Q: The target is the peptidase M1 alanyl aminopeptidase C-terminal domain-containing protein from Burkholderiales, possibly just one domain of it.

Target sequence: MAVAIEHPAFKMNNPNRVRSVIHAFCLNNPASFHQADGSGYAFCAESVLALDPINPQVAARLARGLDRWRHFAQPYQGHMLSALKQVAACETLSADVKEVVSKALAS

Starting binder: SKYSLRVLELKSGEYLGILLSEDDPDDFHFAKLEENKDGTFNVYFEFDGEDYVLTARAGEVVVVDFN

Structure prediction before any mutation:
Amino acid sequence: MAVAIEHPAFKMNNPNRVRSVIHAFCLNNPASFHQADGSGYAFCAESVLALDPINPQVAARLARGLDRWRHFAQPYQGHMLSALKQVAACETLSADVKEVVSKALAS
Amino acid sequence: SKYSLRVLELKSGEYLGILLSEDDPDDFHFAKLEENKDGTFNVYFEFDGEDYVLTARAGEVVVVDFN
Repeated sequence: MAVAIEHPAFKMNNPNRVRSVIHAFCLNNPASFHQADGSGYAFCAESVLALDPINPQVAARLARGLDRWRHFAQPYQGHMLSALKQVAACETLSADVKEVVSKALAS
Repeated sequence: SKYSLRVLELKSGEYLGILLSEDDPDDFHFAKLEENKDGTFNVYFEFDGEDYVLTARAGEVVVVDFN
């Protein structure tokens, strides 16, 4: 089957800029995700909440990045917990994300 | 395969760029964003070892079909 790109996405001739992303670090950039000030975890929580009404399965997949919070030293552990609580506080949370976050908090 | 590229505005005022598969919820790719003066974004992503760029607005759904 022939594949068509319905919007012009162009292959870059010089891709020297692609490895630096401010907003895509939850799963693909561990150093940006695990920041001591907790900003990576806060971004993850906000991304989960923004994605949940669009695609709950993807949002749940992102939320799993916070599952192992008890295995991290401070200050990372406390910030990961705060991010989980931020997601859990949403009253319109999908069943998929609710299950992930509830389980992570209970463990 | 068909994908949708989204630029989502977060409560913080930050933006999330993401390429979502229509068929597989485990198949998603984060994108790097560069905001333009006119309010559009240059959206940079890697797919199957290749680097791509396109232009999108926040809230727009852009369909991309790869071979």

A: Every structure and every change in binding here is computed, not measured.

Q: In the first step, does the binder mutation Ser12→Tyr do anything to binding?

A: Yes, it is predicted to weaken it. Ser12 sits in a loop and hydrogen-bonds to target Glu46, partly through the backbone. Tyrosine keeps no steady contact and the binder shifts, suggesting that the ring is too bulky here.

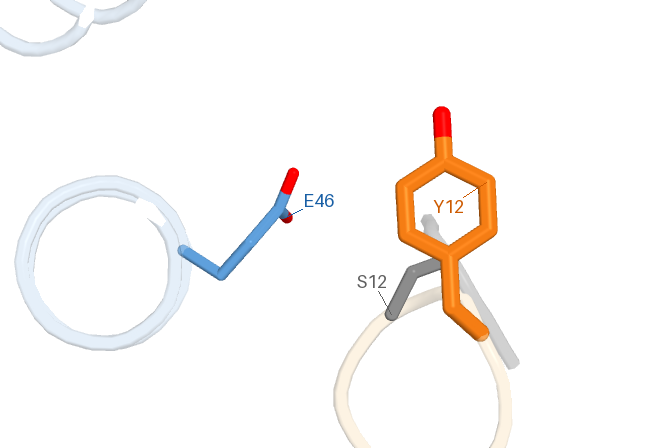
Ser12→Tyr beside target Glu46, with the old side chain gray, the new one orange and the target's residues blue. Only one of the repeated predictions is pictured each time, with dashes for its possible hydrogen bonds; the text goes by what most predictions agree on, which may be fewer bonds.

Q: Tell me whether the Phe30→Leu + Glu50→Ala variant gains or loses affinity.

A: Neither; predicted affinity is about unchanged. Leucine keeps target Asn28 but loses Leu62, and alanine gives up a salt bridge to target Lys11. Binder Tyr52 now lies against that lysine, perhaps compensating. The starting design stays the best so far.

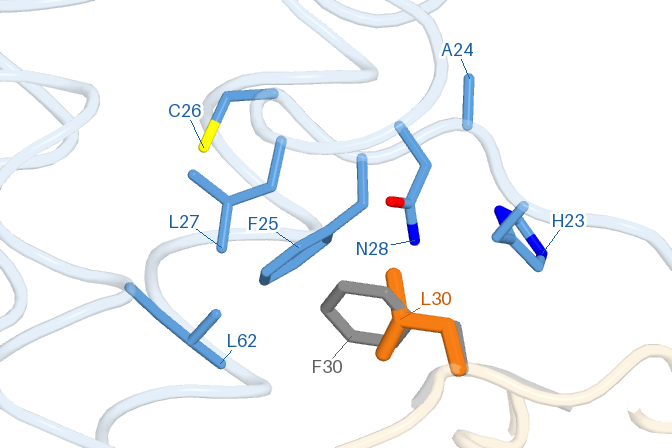
Phe30→Leu near target Phe25, Leu27, Asn28 and Leu62.

Q: Does Leu20→Gln + Leu33→His reduce affinity?

A: Yes, predicted affinity falls sharply, and the binder has no reliable placement. Leu20 rests on target Val58, while Leu33 has no steady contact. Making these strand residues polar might harm the interface, the fold or both.

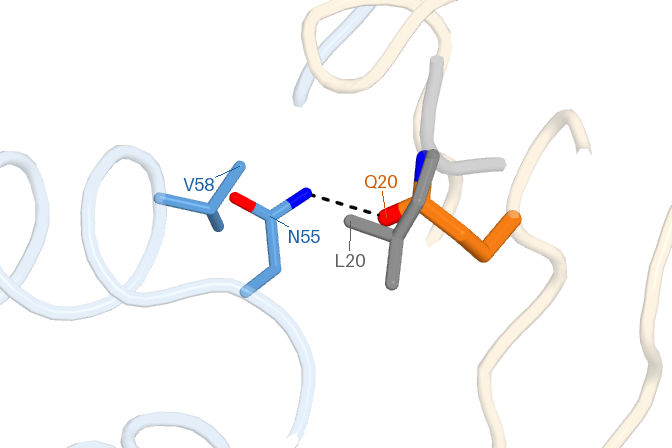
Leu20→Gln near target Asn55 and Val58.

Q: What is your best estimate for Ser12→Asp + Asp26→His?

A: Weaker binding, by this estimate, with no trustworthy model of the complex. Aspartate would put a negative charge beside target Glu46, and histidine removes one from a loop that grazes target Arg61. Either could be responsible.

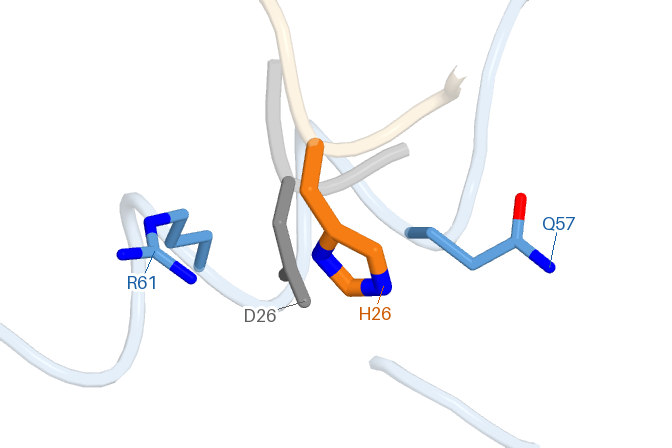
Asp26→His near target Gln57 and Arg61.

Q: True or false: Leu10→Lys makes this a weaker binder.

A: True, as predicted. Leu10, on the first strand, lies against target Phe43 and Glu46. Lysine keeps only Glu46, so covering the aromatic ring seems to matter more here than offering an opposite charge.

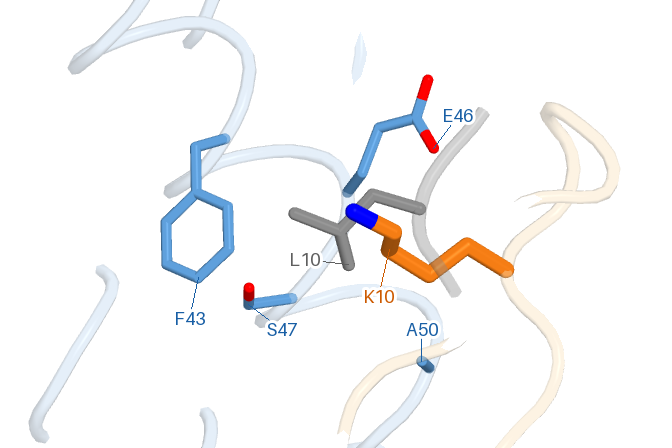
Leu10→Lys beside target Phe43, Glu46, Ser47 and Ala50.

Q: Does Ser1→Thr + Leu16→Met affect binding at all?

A: Yes, it weakens it in the prediction. Position 1 makes no steady contact either way. Leu16, on the second strand, meets target Phe43, Ser47 and Leu51; methionine loses Phe43 and the binder moves. That loss is a plausible cause, though the mutations are not separated.

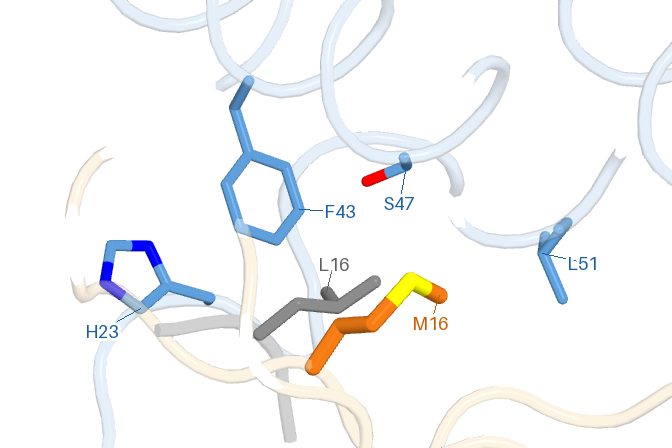
Leu16→Met among target His23, Phe43, Ser47 and Leu51.

Q: Tell me whether Arg6→Ala + Phe30→Ala gains or loses affinity.

A: It is predicted to lose a great deal, and no dependable complex emerges. Arg6 lies against target Ile54, and Phe30 against target Asn28 and Leu62. Two alanines probably leave too little side chain to cover those surfaces.

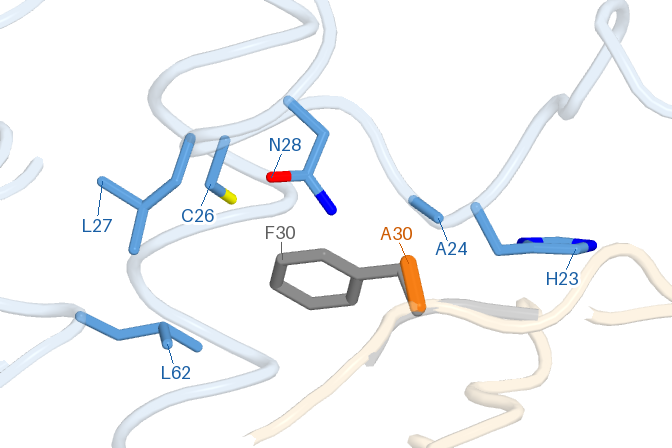
Phe30→Ala laid onto the earlier design's pose, near target Leu27, Asn28 and Leu62.

Q: Does Val53→Phe reduce affinity?

A: No, predicted affinity seems steady. Val53, on the sixth strand, pairs backbones with target Phe10 and touches Met12. Phenylalanine trades both for packing against Phe10, while the shifted binder gains contacts with target Arg17 and Ile5, perhaps evening things out. It is not kept.

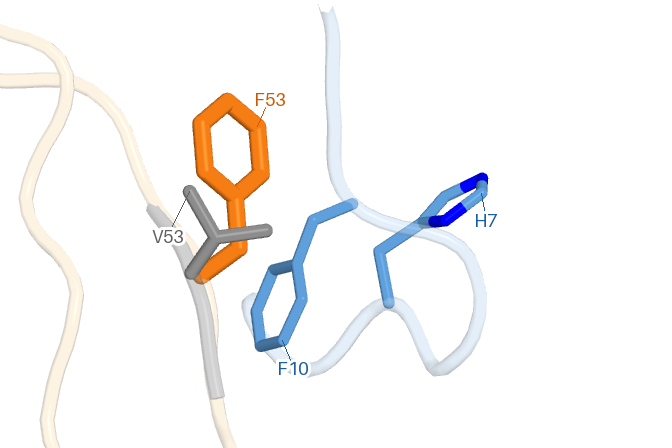
Val53→Phe near target His7 and Phe10, with the old binder laid onto the new pose.

Q: Would you estimate that Ile18→Leu strengthens, weakens or preserves binding?

A: Weakens, by this estimate. Both side chains reach target Leu51 from the second strand, but the binder shifts. The contacts don't explain the loss; isoleucine's branching may simply suit the strand better.

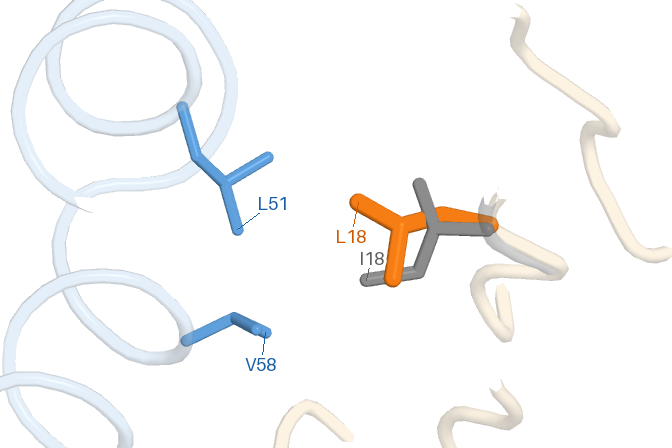
Ile18→Leu beside target Leu51 and Val58.

Q: True or false: Glu14→Arg weakens the binder.

A: False, it is predicted to bind more strongly. Glu14, on the second strand, touches target Phe43 but sits near the like charge of target Glu46. Arginine keeps the packing and turns that likely repulsion into a salt bridge. Binder Phe30 also gains target Leu27. This becomes the best design so far, and the next step builds on it.

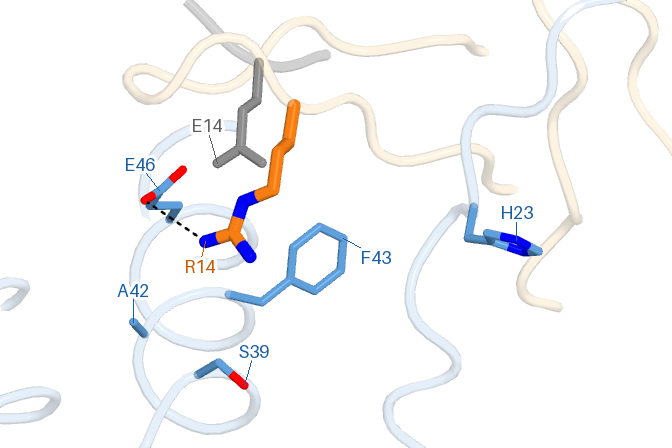
Glu14→Arg near target Phe43 and Glu46.

Q: Does Glu35→Asp + Val64→Tyr do anything to binding?

A: Yes, the prediction is weaker binding. Neither acid at 35 holds a target contact. Val64, on the last strand, rests on target Ile5, whereas tyrosine meets Ala9 in a shifted complex. The larger ring may disturb this edge.

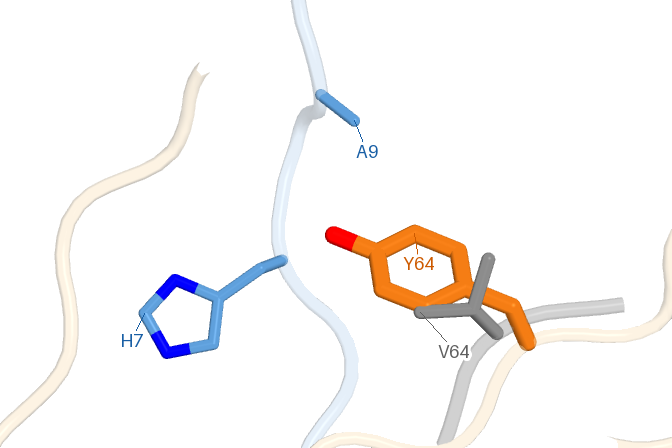
Val64→Tyr near target His7 and Ala9, with the old binder laid onto the new pose.

Q: Tell me whether Glu34→Ile gains or loses affinity.

A: Neither, as modelled. From the fourth strand, glutamate only brushes target Val21, while isoleucine settles against Ser20 and Val21. The extra contact brings no clear benefit, and Glu34 stays.

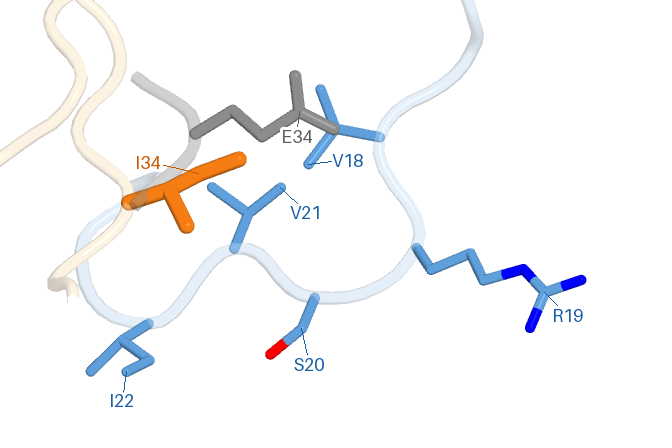
Glu34→Ile beside target Ser20 and Val21.

Q: Does Glu35→Phe + Asn36→Asp reduce affinity?

A: Yes, computed affinity seems to decrease. Neither position on the fourth strand steadily touches the target, before or after, so the contacts offer no explanation.

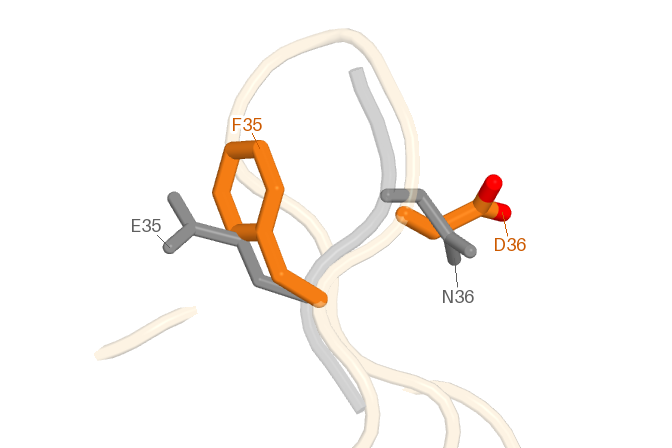
Glu35→Phe + Asn36→Asp, with the old binder laid onto the new pose and no target residue close enough to draw.

Q: What is your estimate for Glu22→Gln + Val53→Arg?

A: Binding is preserved, by this estimate. Loop position 22 has no steady contact either way, and arginine lies against target Met12 as valine does, although the binder shifts. Position 53 seems tolerant of quite different side chains. Neither mutation is kept.

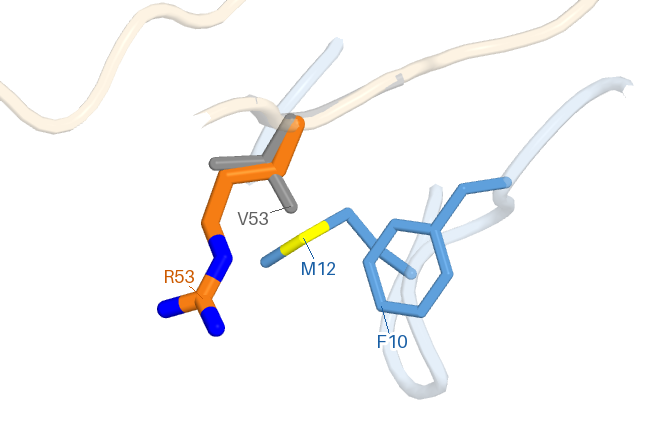
Val53→Arg near target Phe10 and Met12, with the old binder laid onto the new pose.

Q: True or false: Asp51→Phe + Val64→Ile makes a weaker binder.

A: False, predicted binding strengthens. In the best design so far, Asp51 on the sixth strand has no steady contact. Phenylalanine forms a backbone hydrogen bond with target Met12 and nestles among Met12, Pro15, Val18, Arg19 and Ile22, a largely hydrophobic patch. Ile64 loses valine's contact with target Ile5, while binder Leu16 gains target Phe25. The ring is the likelier contributor, but the mutations come together, and both are carried forward.

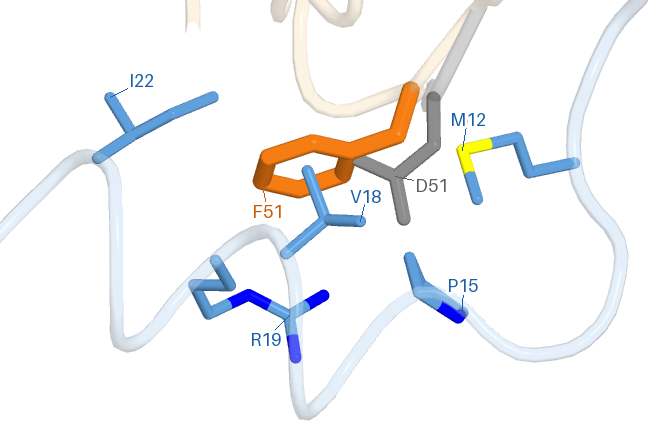
Asp51→Phe among target Met12, Pro15, Val18, Arg19 and Ile22.

Q: Does Arg6→His + Leu54→Ala change binding at all?

A: Yes, it is predicted to strengthen it. Histidine only skims target Ile54, which arginine lies against. Leu54 grazes target His7, Pro8 and Ala9, whereas alanine sits against Ala9. A smaller residue may let the sixth strand approach more closely, though neither mutation can be credited alone. This is now the best design so far.

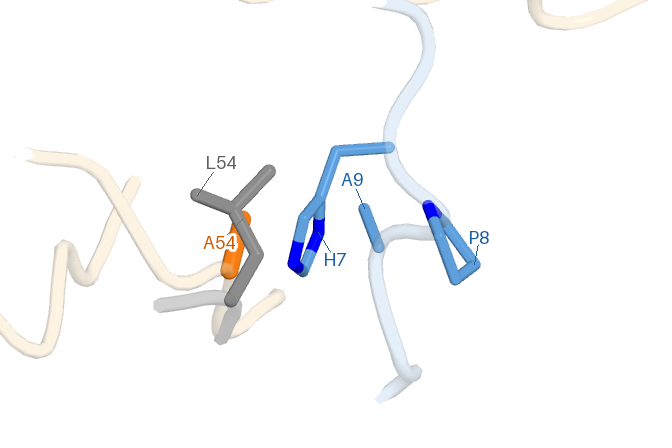
Leu54→Ala near target His7, Pro8 and Ala9.

Q: Tell me whether Phe51→Glu gains or loses affinity.

A: It loses predicted affinity. Glutamate keeps the backbone bond to target Met12, but its packing shrinks to Pro15 alone. This single mutation supports the idea that the ring's hydrophobic coverage matters. Phe51 stays.

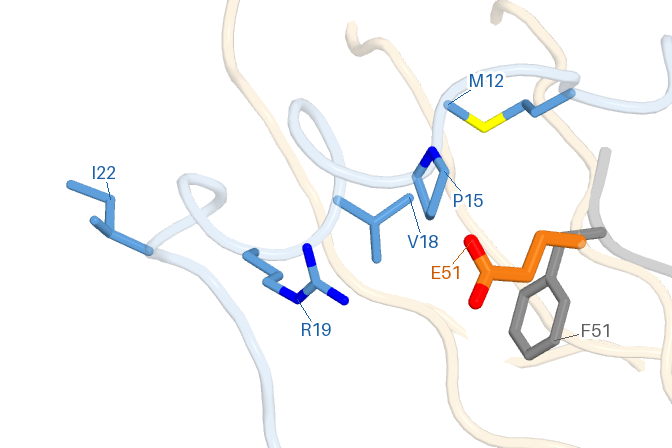
Phe51→Glu among target Met12, Pro15, Val18, Arg19 and Ile22.

Q: Does Asp26→Tyr + Phe28→Val reduce affinity?

A: Yes, predicted affinity drops steeply. Asp26 by now forms a salt bridge with target Arg61, which tyrosine replaces with packing alone. Phe28, on the third strand, spans target Val58, Arg61 and Leu62; valine reaches only Val58. Binder Arg14 also loses its bridge to target Glu46. These losses probably add up.

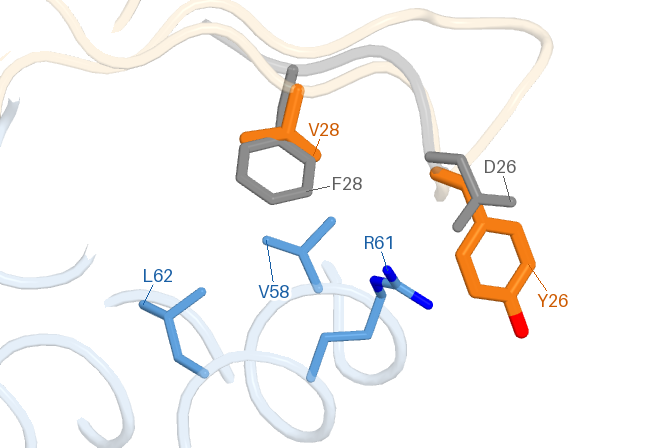
Asp26→Tyr + Phe28→Val beside target Val58, Arg61 and Leu62.

Q: Would you estimate that Ser12→His strengthens, weakens or preserves binding?

A: Weakens, by this estimate. Histidine loses serine's hydrogen bonds to target Glu46 and hardly reaches it. Together with the tyrosine and aspartate variants, this suggests that the loop suits a small, neutral hydrogen-bond donor.

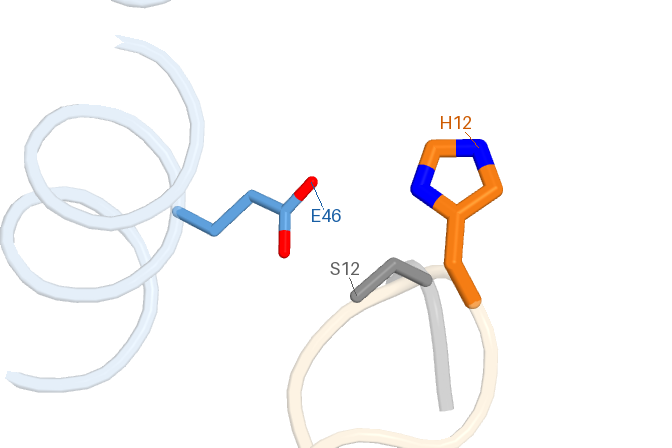
Ser12→His beside target Glu46.

Q: Which design comes out best overall?

A: The one carrying Arg6→His + Glu14→Arg + Asp51→Phe + Leu54→Ala + Val64→Ile. It is predicted to bind far better than the start, with a confidently modelled interface.

Final binder: SKYSLHVLELKSGRYLGILLSEDDPDDFHFAKLEENKDGTFNVYFEFDGEFYVATARAGEVVVIDFN

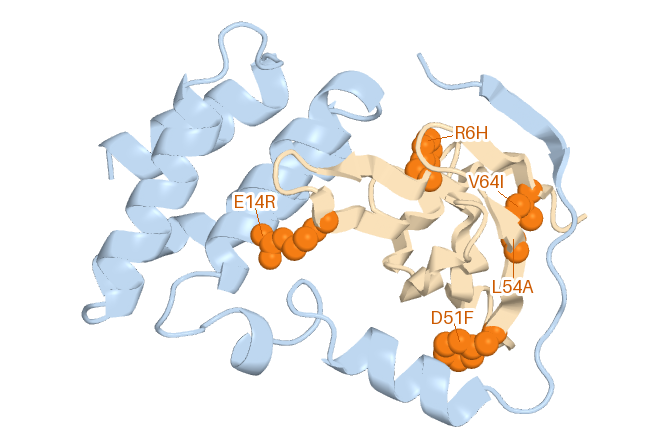
The whole final complex, with the target pale blue, the binder pale orange and side chains that differ from the start as orange spheres.

Q: What does this target want from a binder?

A: The predictions favor hydrophobic strands laid across its helices. Binder Leu8, Leu10, Leu16, Ile18 and Leu20 cover target Phe43, Leu51, Ile54 and Val58, while binder Phe28 and Phe30 cover the region around target Leu62. At binder position 51, they favor a hydrophobic ring over an acid, filling the patch between target Met12 and Ile22.

They also favor matched polar partners: binder Ser12 and Arg14 for target Glu46, and probably binder Asp26 for target Arg61. The binder's last two strands make backbone hydrogen bonds along the target's N-terminal stretch, from Val3 to Met12. Alanine may suit binder position 54 there, though it appears only alongside His6, and positions 34 and 53 seem tolerant.

The predictions argue against rings at binder position 12, an acid facing target Glu46, and lysine at binder position 10. Variants that make binder position 20 polar or cut the rings at 28 or 30 down to small side chains fare worst, though each carries a second mutation. Even swapping binder Ile18 for leucine costs predicted affinity, so shape appears to matter as well as hydrophobicity.